The target is a Nudix hydrolase domain-containing protein from Actinomycetes.

Target sequence: MSPLAVNGAGDELTAFHRVPENPPPGDAPLPLALVALWSHDRLLLAFNRHRREWELPGGMIDPGETPRQAALRELREETGLQVPRLSFSGYAEYVLGPERRVEYAAVYLADGADAHGTFTPNEEIGEVTWWHGQELPGRIQVLDTTLAALARTASGGSGAARPVADGGPGER

Starting minibinder sequence: PEYFYFEWYRLRYYIKKFRKAGSLEEKKAVLENILELKREVREKGNREGEEEVNRAFMRLAREYLELLQ

The predicted pose of the binder on its target:
């Protein structure tokens, strides 16, 4: 079974589950919420000062938060942007580190045409960009860009009613 | 190579927690958590990641020591 993407540390994005937001997966931790904010063919990426890489907005879900609340909070905290709504797209499944620990992230879509606010550099994020596949200065987190494309296809490709069945059917 | 993906989110979380902590006792506890994260990254063989966690630790430890003055 081939991963959907692998980063330079060997962490794998192994699946993207196009299922209802509730109930969330219960068989492994779900610590993370991510936002793929699209404006036409451009994806919002944020440059993390500490990892020195371009990433989706997002982060850990605080105690007492839903994944959706965490996604909105992290988007605002990191980029200054607020959107009136997020569309739930699915759960990303990862296999992490040499022990191959399974964890999930909740993935949300947002429309850049609806976004309000202004980015100001902060301790965590040094820059934002609207990425359409061009080269950027610095490393791009391949797990995040792969996931953003998958999440958009689920939403833009006749909605979530048309699962893709090709290549290696039968295992998802 | 890159950090282990979720360990990096933990480092971000600890840095934020250190900045928001209201007491020196809380700040010290966060520094201890970062040291444990460094050990976990080292045990997983990610030398570049371990160095990055260590740099963050040293920066925050310096800030902590300045607050003790």
């Amino acid at each position: 079974m081939s991963p959907l993407a692998v980063n330079g540390a060997g962490d794998e994005l192994t699946a993207f589950h196009r299922v209802p937001e509730n109930p969330p997966p219960g068989d492994a931790p779900l610590p993370l919420a991510l936002v793929a904010l699209w404006s036409h063919d451009r994806l919002l990426l944020a440059f993390n000062r500490h990892r020195r890489e371009w990433e989706l907005p997002g982060g850990m879900i605080d105690p007492g938060e839903t994944p959706r609340q965490a996604a909105l909070r992290e988007l605002r905290e990191e980029t200054g942007l607020q959107v009136p709504r997020l569309s739930f797209s699915g759960y990303a499944e990862y296999v992490l580190g040499p022990e191959r620990r399974v964890e999930y992230a909740a993935v949300y879509l947002a429309d850049g045409a609806d976004a309000h606010g202004t980015f100001t550099p902060n301790e965590e994020i040094g820059e934002v960009t609207w990425w359409h596949g061009q080269e950027l200065p610095g490393r791009i987190q391949v797990l995040d860009t792969t996931l953003a494309a998958l999440a958009r296809t689920a939403s833009g490709g006749s909605g979530a009613a048309r699962p893709v069945a090709d290549g290696g059917p039968g295992e998802r | 190579p890159e950090y282990f993906y979720f360990e990096w989110y933990r480092l971000r979380y600890y840095i934020k927690k250190f900045r928001k902590a209201g007491s020196l006792e809380e700040k010290k506890a966060v520094l201890e958590n970062i040291l444990e994260l460094k050990r976990e990254v080292r045990e997983k063989g990610n030398r570049e990641g371990e160095e990055e966690v260590n740099r963050a630790f040293m920066r925050l430890a310096r800030e902590y020591l300045e607050l003790l003055q």

All structures and binding changes described here are computational predictions, not laboratory observations.

## Round 1: Tyr5 to Asn

Does changing Tyr5 to Asn, in the binder's first helix, make a better, worse or equivalent binder? A worse one, by prediction. Neither the start nor the variant can be placed reliably on the target, so contacts cannot explain the cost of losing the aromatic ring. The start remains the working design.

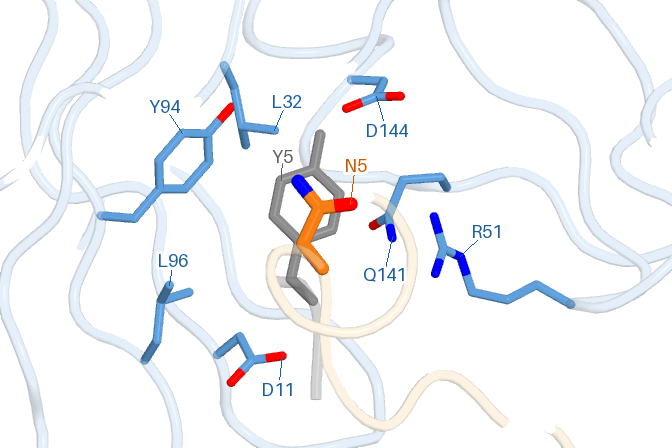
Tyr5 to Asn, with the old side chain in gray, the new one in orange, and target residues including Asp11, Leu32 and Tyr94 in blue. These views use one predicted model apiece and draw its polar contacts as dashes; the discussion ignores those that don't recur across predictions.

## Round 2: Glu7 to Lys

Should Glu7 to Lys, a charge reversal in the same helix, bind worse than the working design? Yes, it is expected to bind worse. The binder's position is still uncertain, leaving no contacts to interpret, and Glu7 stays.

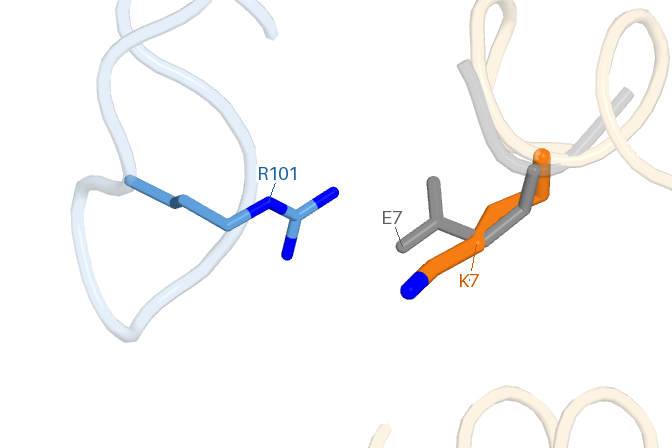
Glu7 to Lys, shown with the target's Arg101.

## Round 3: Phe4 to Asp and Phe6 to Leu

Do Phe4 to Asp and Phe6 to Leu together hurt binding? No, they are predicted to help, and the binder now has a well-defined position. Asp4, in its opening loop, forms a salt bridge with the target's Arg101. Leu6, in the first helix, nestles against the target's Pro31, Leu32, Leu96 and Glu103.

Both pairings make chemical sense, with an acid meeting a positive charge and an oily side chain meeting a mostly nonpolar patch. Neither substitution can take the credit alone, and both enter the working design.

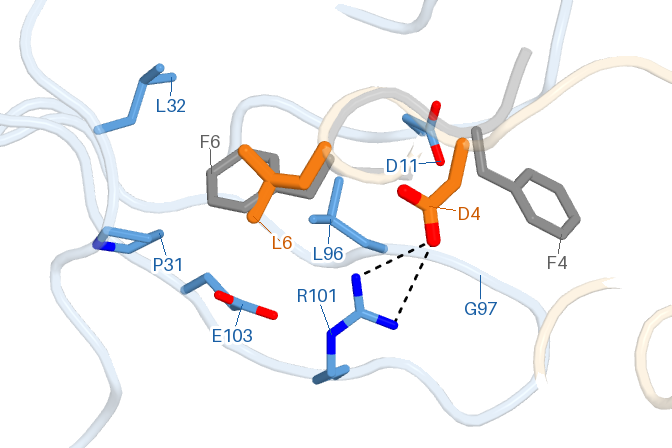
Phe4 to Asp and Phe6 to Leu, with target residues including Pro31, Leu32, Leu96 and Arg101.

## Round 4: Gly45 to Asn

Is Gly45 to Asn a downgrade? No, it is modelled as a lateral move. Neither residue at this binder loop position keeps a lasting contact with the target, which may be why the swap matters little. Gly45 stays.

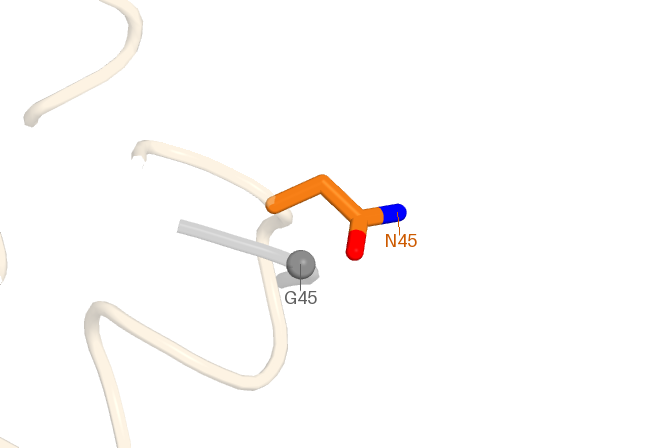
Gly45 to Asn, with no target residue near enough to draw.

## Round 5: Arg19 to Lys

Does Arg19 to Lys, in the first helix, gain or lose affinity? Neither: predicted affinity is conserved. Arginine has no stable partner in this design, while lysine forms a salt bridge with the target's Glu123. The charge is unchanged and contacts shift elsewhere, so a new bridge need not mean a net gain. Arg19 is retained.

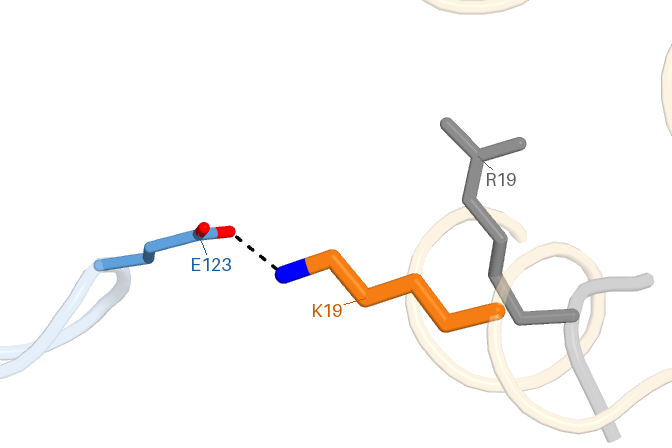
Arg19 to Lys, shown with the target's Glu123.

## Round 6: Trp8 to Gln

Should Trp8 to Gln count as a gain in binding? Yes, a large predicted gain. In the first helix, tryptophan lies against the target's Asn48, His50 and Arg51, whereas glutamine touches only Arg51. Elsewhere, the binder's Glu2 and Arg59 gain salt bridges to the target's Arg51 and Glu123, respectively, while its Arg12 and Tyr13 lose contacts with the target's Gly58 and Asp62.

A bulky ring may fit this polar patch poorly, with the slimmer amide letting charged partners meet. Gln8 joins the working design.

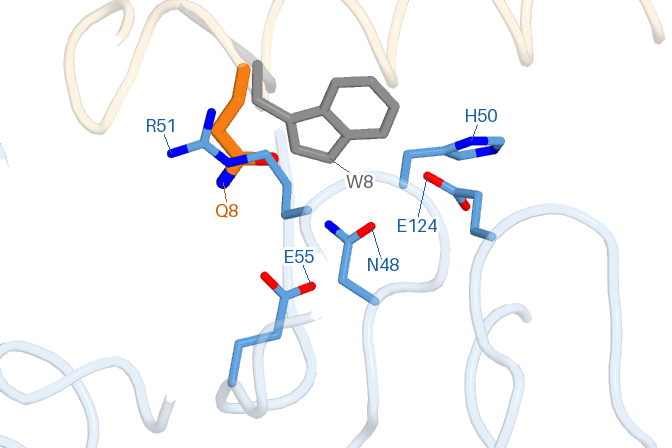
Trp8 to Gln, with target residues including Asn48, His50 and Arg51.

## Round 7: Arg10 to Lys and Lys16 to Glu

Is the binder better, worse or equivalent with Arg10 to Lys and Lys16 to Glu, both in the first helix? Far worse in the prediction, with no reliable placement left. Beforehand, Arg10 rests on the target's Met60, and Lys16 forms salt bridges with the target's Glu74, Glu77, Glu78 and Glu124.

That acidic cluster would probably repel a glutamate, although the milder substitution at position 10 could also contribute. Neither is kept.

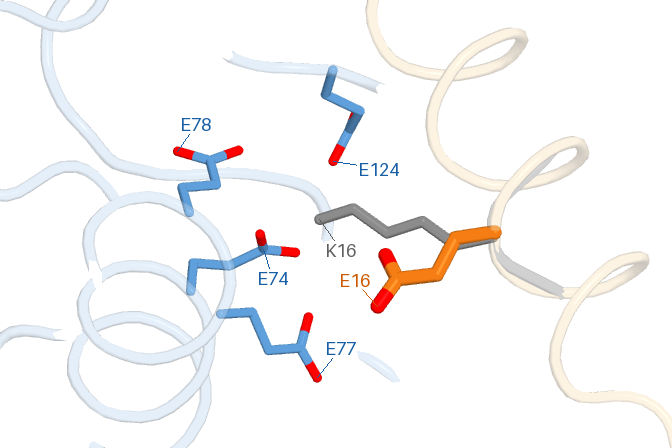
Lys16 to Glu, overlaid on the earlier design's pose, with the target's Glu74, Glu77, Glu78 and Glu124.

## Round 8: Glu52 to Asn

Should Glu52 to Asn, in the binder's third helix, bind worse than the working design? Yes, its computed binding is weaker. Glutamate's salt bridge with the target's Arg51 gives way to a hydrogen bond to the backbone of neighboring His50, and the binder's Glu2 loses its own bridge to Arg51. Negative charge seems useful beside this arginine, and Glu52 stays.

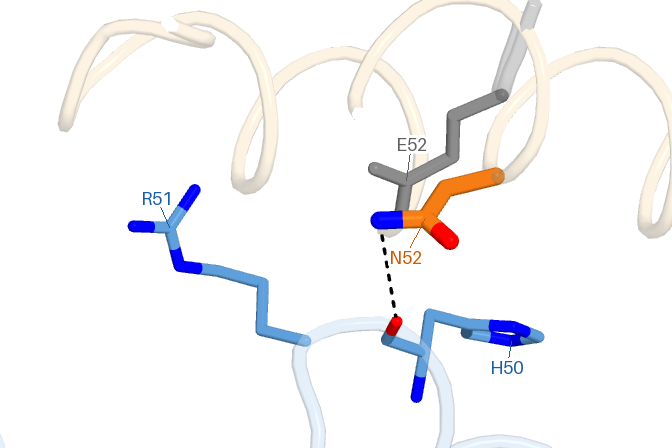
Glu52 to Asn, shown with the target's His50 and Arg51.

## Round 9: Tyr5 to His

Does Tyr5 to His hurt binding? Yes, it is predicted to hurt badly. In the working design, Tyr5 sits among the target's Asp11, Leu32, Tyr94, Gln141, Leu143 and Asp144. It hydrogen-bonds to Tyr94 and Asp144 and, through its backbone, to Asp11. With histidine, the binder's placement becomes uncertain.

Histidine, like asparagine earlier, is probably too short and polar to fill this site and reach the same partners. Tyr5 stays.

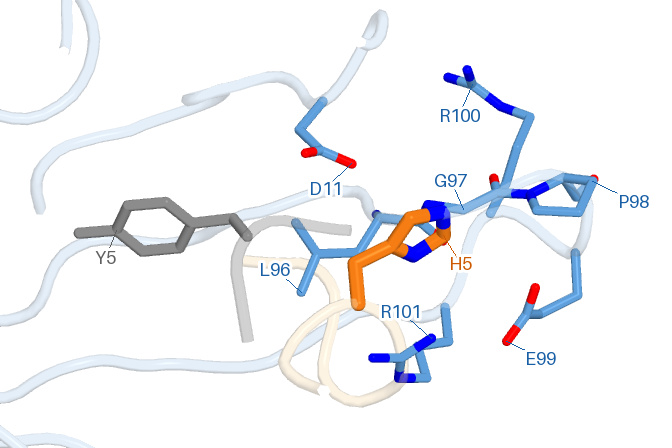
Tyr5 to His, overlaid on the earlier design's pose, with target residues including Asp11, Leu96 and Arg101.

## Round 10: Lys20 to Tyr

Would Lys20 to Tyr, late in the first helix, be a step down? Yes, the prediction is a downgrade. Lysine forms a salt bridge with the target's Glu77, while tyrosine finds no consistent partner. The attraction apparently outweighs any repulsion from the target's nearby Arg73, and Lys20 is retained.

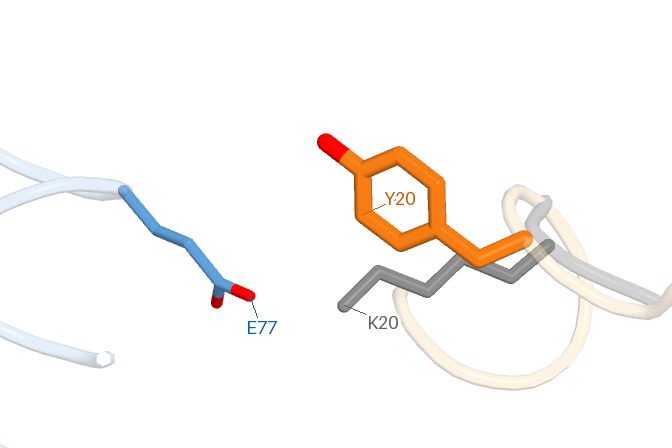
Lys20 to Tyr, shown with the target's Glu77.

## Round 11: Tyr9 to Ile

Does affinity rise or fall with Tyr9 to Ile? Neither, as modelled affinity holds steady. Both side chains reach from the first helix to the target's Leu32, Gly59 and Met60, suggesting that this surface needs hydrophobic cover more than a ring or hydroxyl. The working design keeps Tyr9.

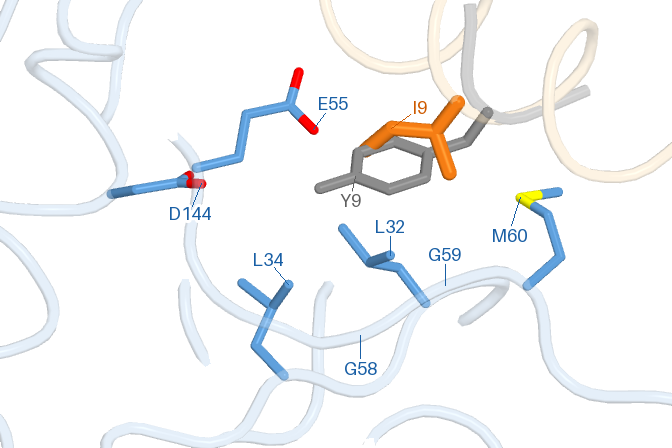
Tyr9 to Ile, with target residues including Leu32, Gly59 and Met60.

## Round 12: Tyr3 to Glu

Is Tyr3 to Glu, in the opening loop, a gain-of-binding substitution? No, it is predicted to be neutral. Tyrosine only grazes the target's Arg51, while glutamate engages it with a salt bridge and a hydrogen bond from its own backbone. The cost of pulling charged groups away from water may offset the attraction. The substitution is not carried forward.

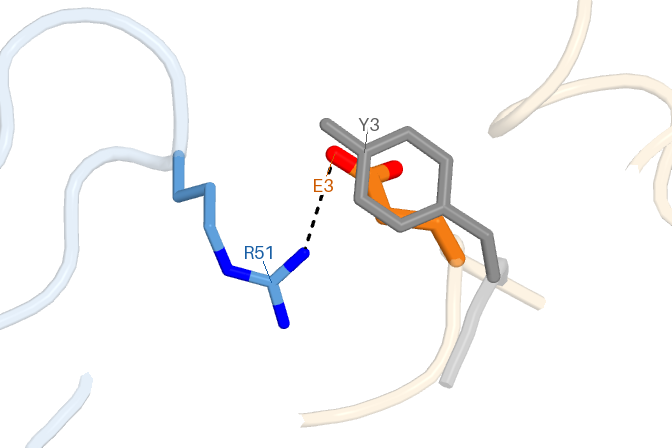
Tyr3 to Glu, shown with the target's Arg51.

## Round 13: Asp4 to Tyr and Gln8 to Phe

Do Asp4 to Tyr and Gln8 to Phe leave the binder better, worse or equivalent? Much worse, according to the prediction. Position 4 gives up its salt bridge with the target's Arg101 and leans on the target's Ala9, Gly97 and Pro98 instead. Phe8 still touches the target's Arg51, but the binder's Glu2 loses its bridge there.

Both substitutions put rings back where the start had them, and either could be responsible. Neither is kept.

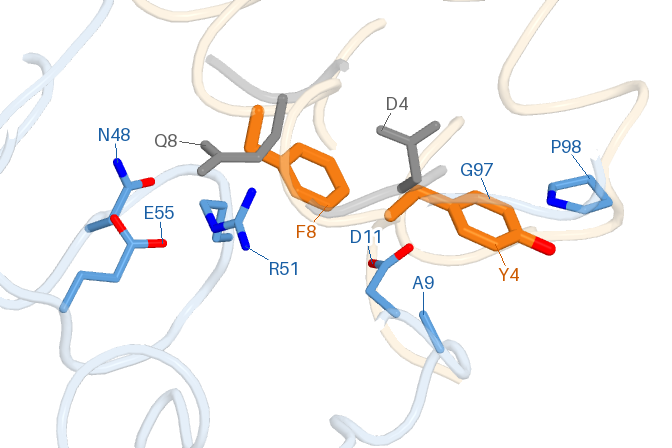
Asp4 to Tyr and Gln8 to Phe, with target residues including Ala9, Arg51, Gly97 and Pro98.

## Round 14: Lys16 to Met and Arg19 to Glu

Should a variant with Lys16 to Met and Arg19 to Glu bind worse? Yes, it is expected to bind far worse, and it has no dependable pose. In the working design, Lys16 faces the target's glutamate cluster, and Arg19 now pairs with the target's Glu123.

Methionine removes a positive charge and glutamate reverses another, which likely spoils the match to this acidic surface. Their effects cannot be separated, and both are dropped.

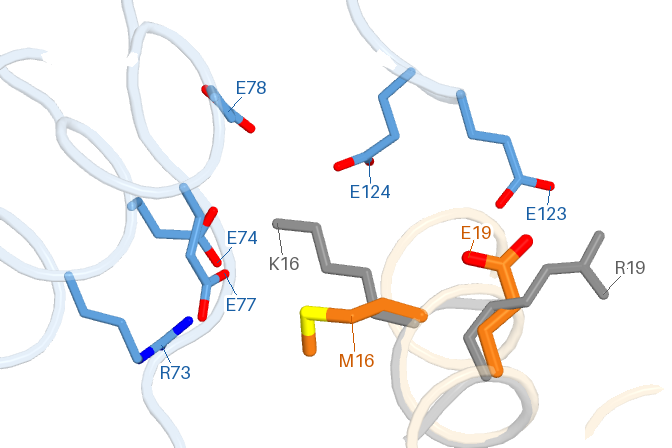
Lys16 to Met and Arg19 to Glu, overlaid on the earlier design's pose, with target residues including Glu74, Glu77, Glu123 and Glu124.

## Round 15: Tyr3 to Leu

Does Tyr3 to Leu harm binding? No, it is predicted to help greatly. Where tyrosine brushes the target's Arg51, leucine's backbone hydrogen-bonds to it, and the binder's Tyr13 gains a hydrogen bond to the target's Asp62.

Those bonds also appear with glutamate at position 3, without any benefit, so the contacts do not explain leucine's advantage. Leu3 enters the working design.

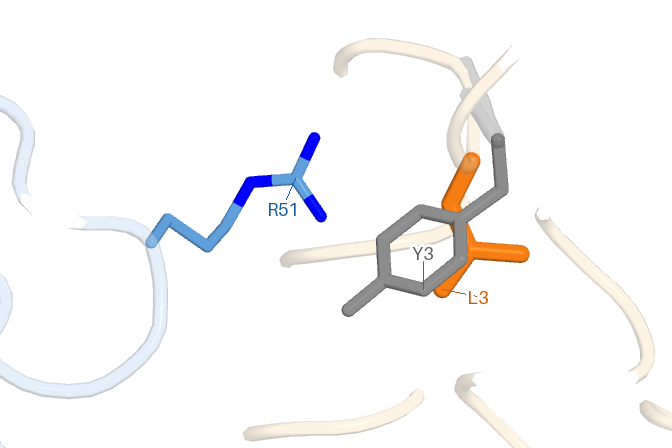
Tyr3 to Leu, shown with the target's Arg51.

## Round 16: Lys16 to Arg

Is Lys16 to Arg a downgrade? No, the prediction makes it a sideways step. Arginine keeps lysine's salt bridges with the target's Glu74, Glu77 and Glu124 and also reaches Glu78. Positive charge seems to matter more here than which side chain supplies it, and Lys16 stays.

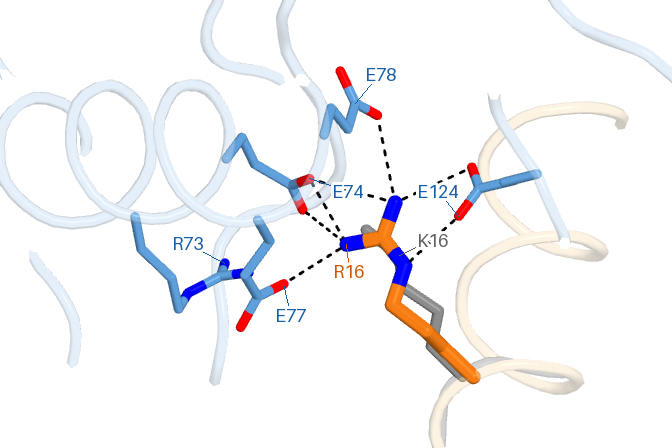
Lys16 to Arg, shown with the target's Arg73, Glu74, Glu77, Glu78 and Glu124.

## What this target wants

The best design overall carries Tyr3 to Leu, Phe4 to Asp, Phe6 to Leu and Trp8 to Gln. It has a confidently modelled interface and is predicted to bind far better than the start.

Final sequence: PELDYLEQYRLRYYIKKFRKAGSLEEKKAVLENILELKREVREKGNREGEEEVNRAFMRLAREYLELLQ

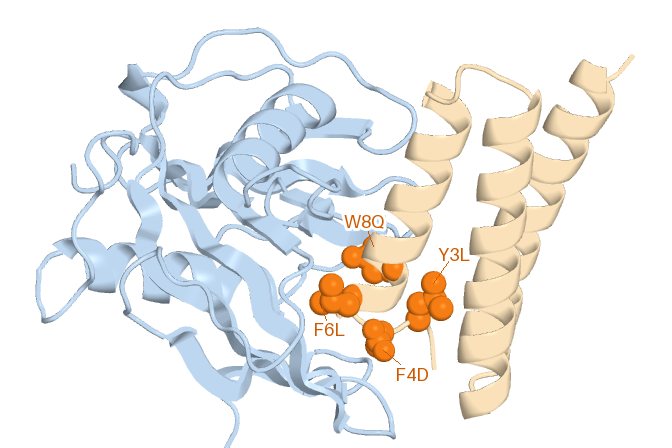
The whole final complex, with the target in pale blue, the binder in pale orange, and side chains that differ from the start as orange spheres.

The binder's opening loop and first helix carry most of the interface. Around the target's Leu32, the predictions favor tyrosine at binder position 5, leucine at 6, and a hydrophobic residue such as tyrosine or isoleucine at 9. Near the target's Arg51, they favor leucine at 3, glutamine at 8 and glutamate at 52. Aspartate at 4 complements the target's Arg101, though its contribution, like that of Leu6, is never isolated.

Farther along the helix, the predictions favor positive charge facing the target's glutamates: lysine or arginine at 16 and lysine at 20, with the binder's Arg12 and Arg19 also forming salt bridges. They argue against removing or reversing charge along that stretch, shrinking Tyr5 to a smaller polar residue, neutralizing Glu52, or placing bulky aromatics at positions 4 and 8.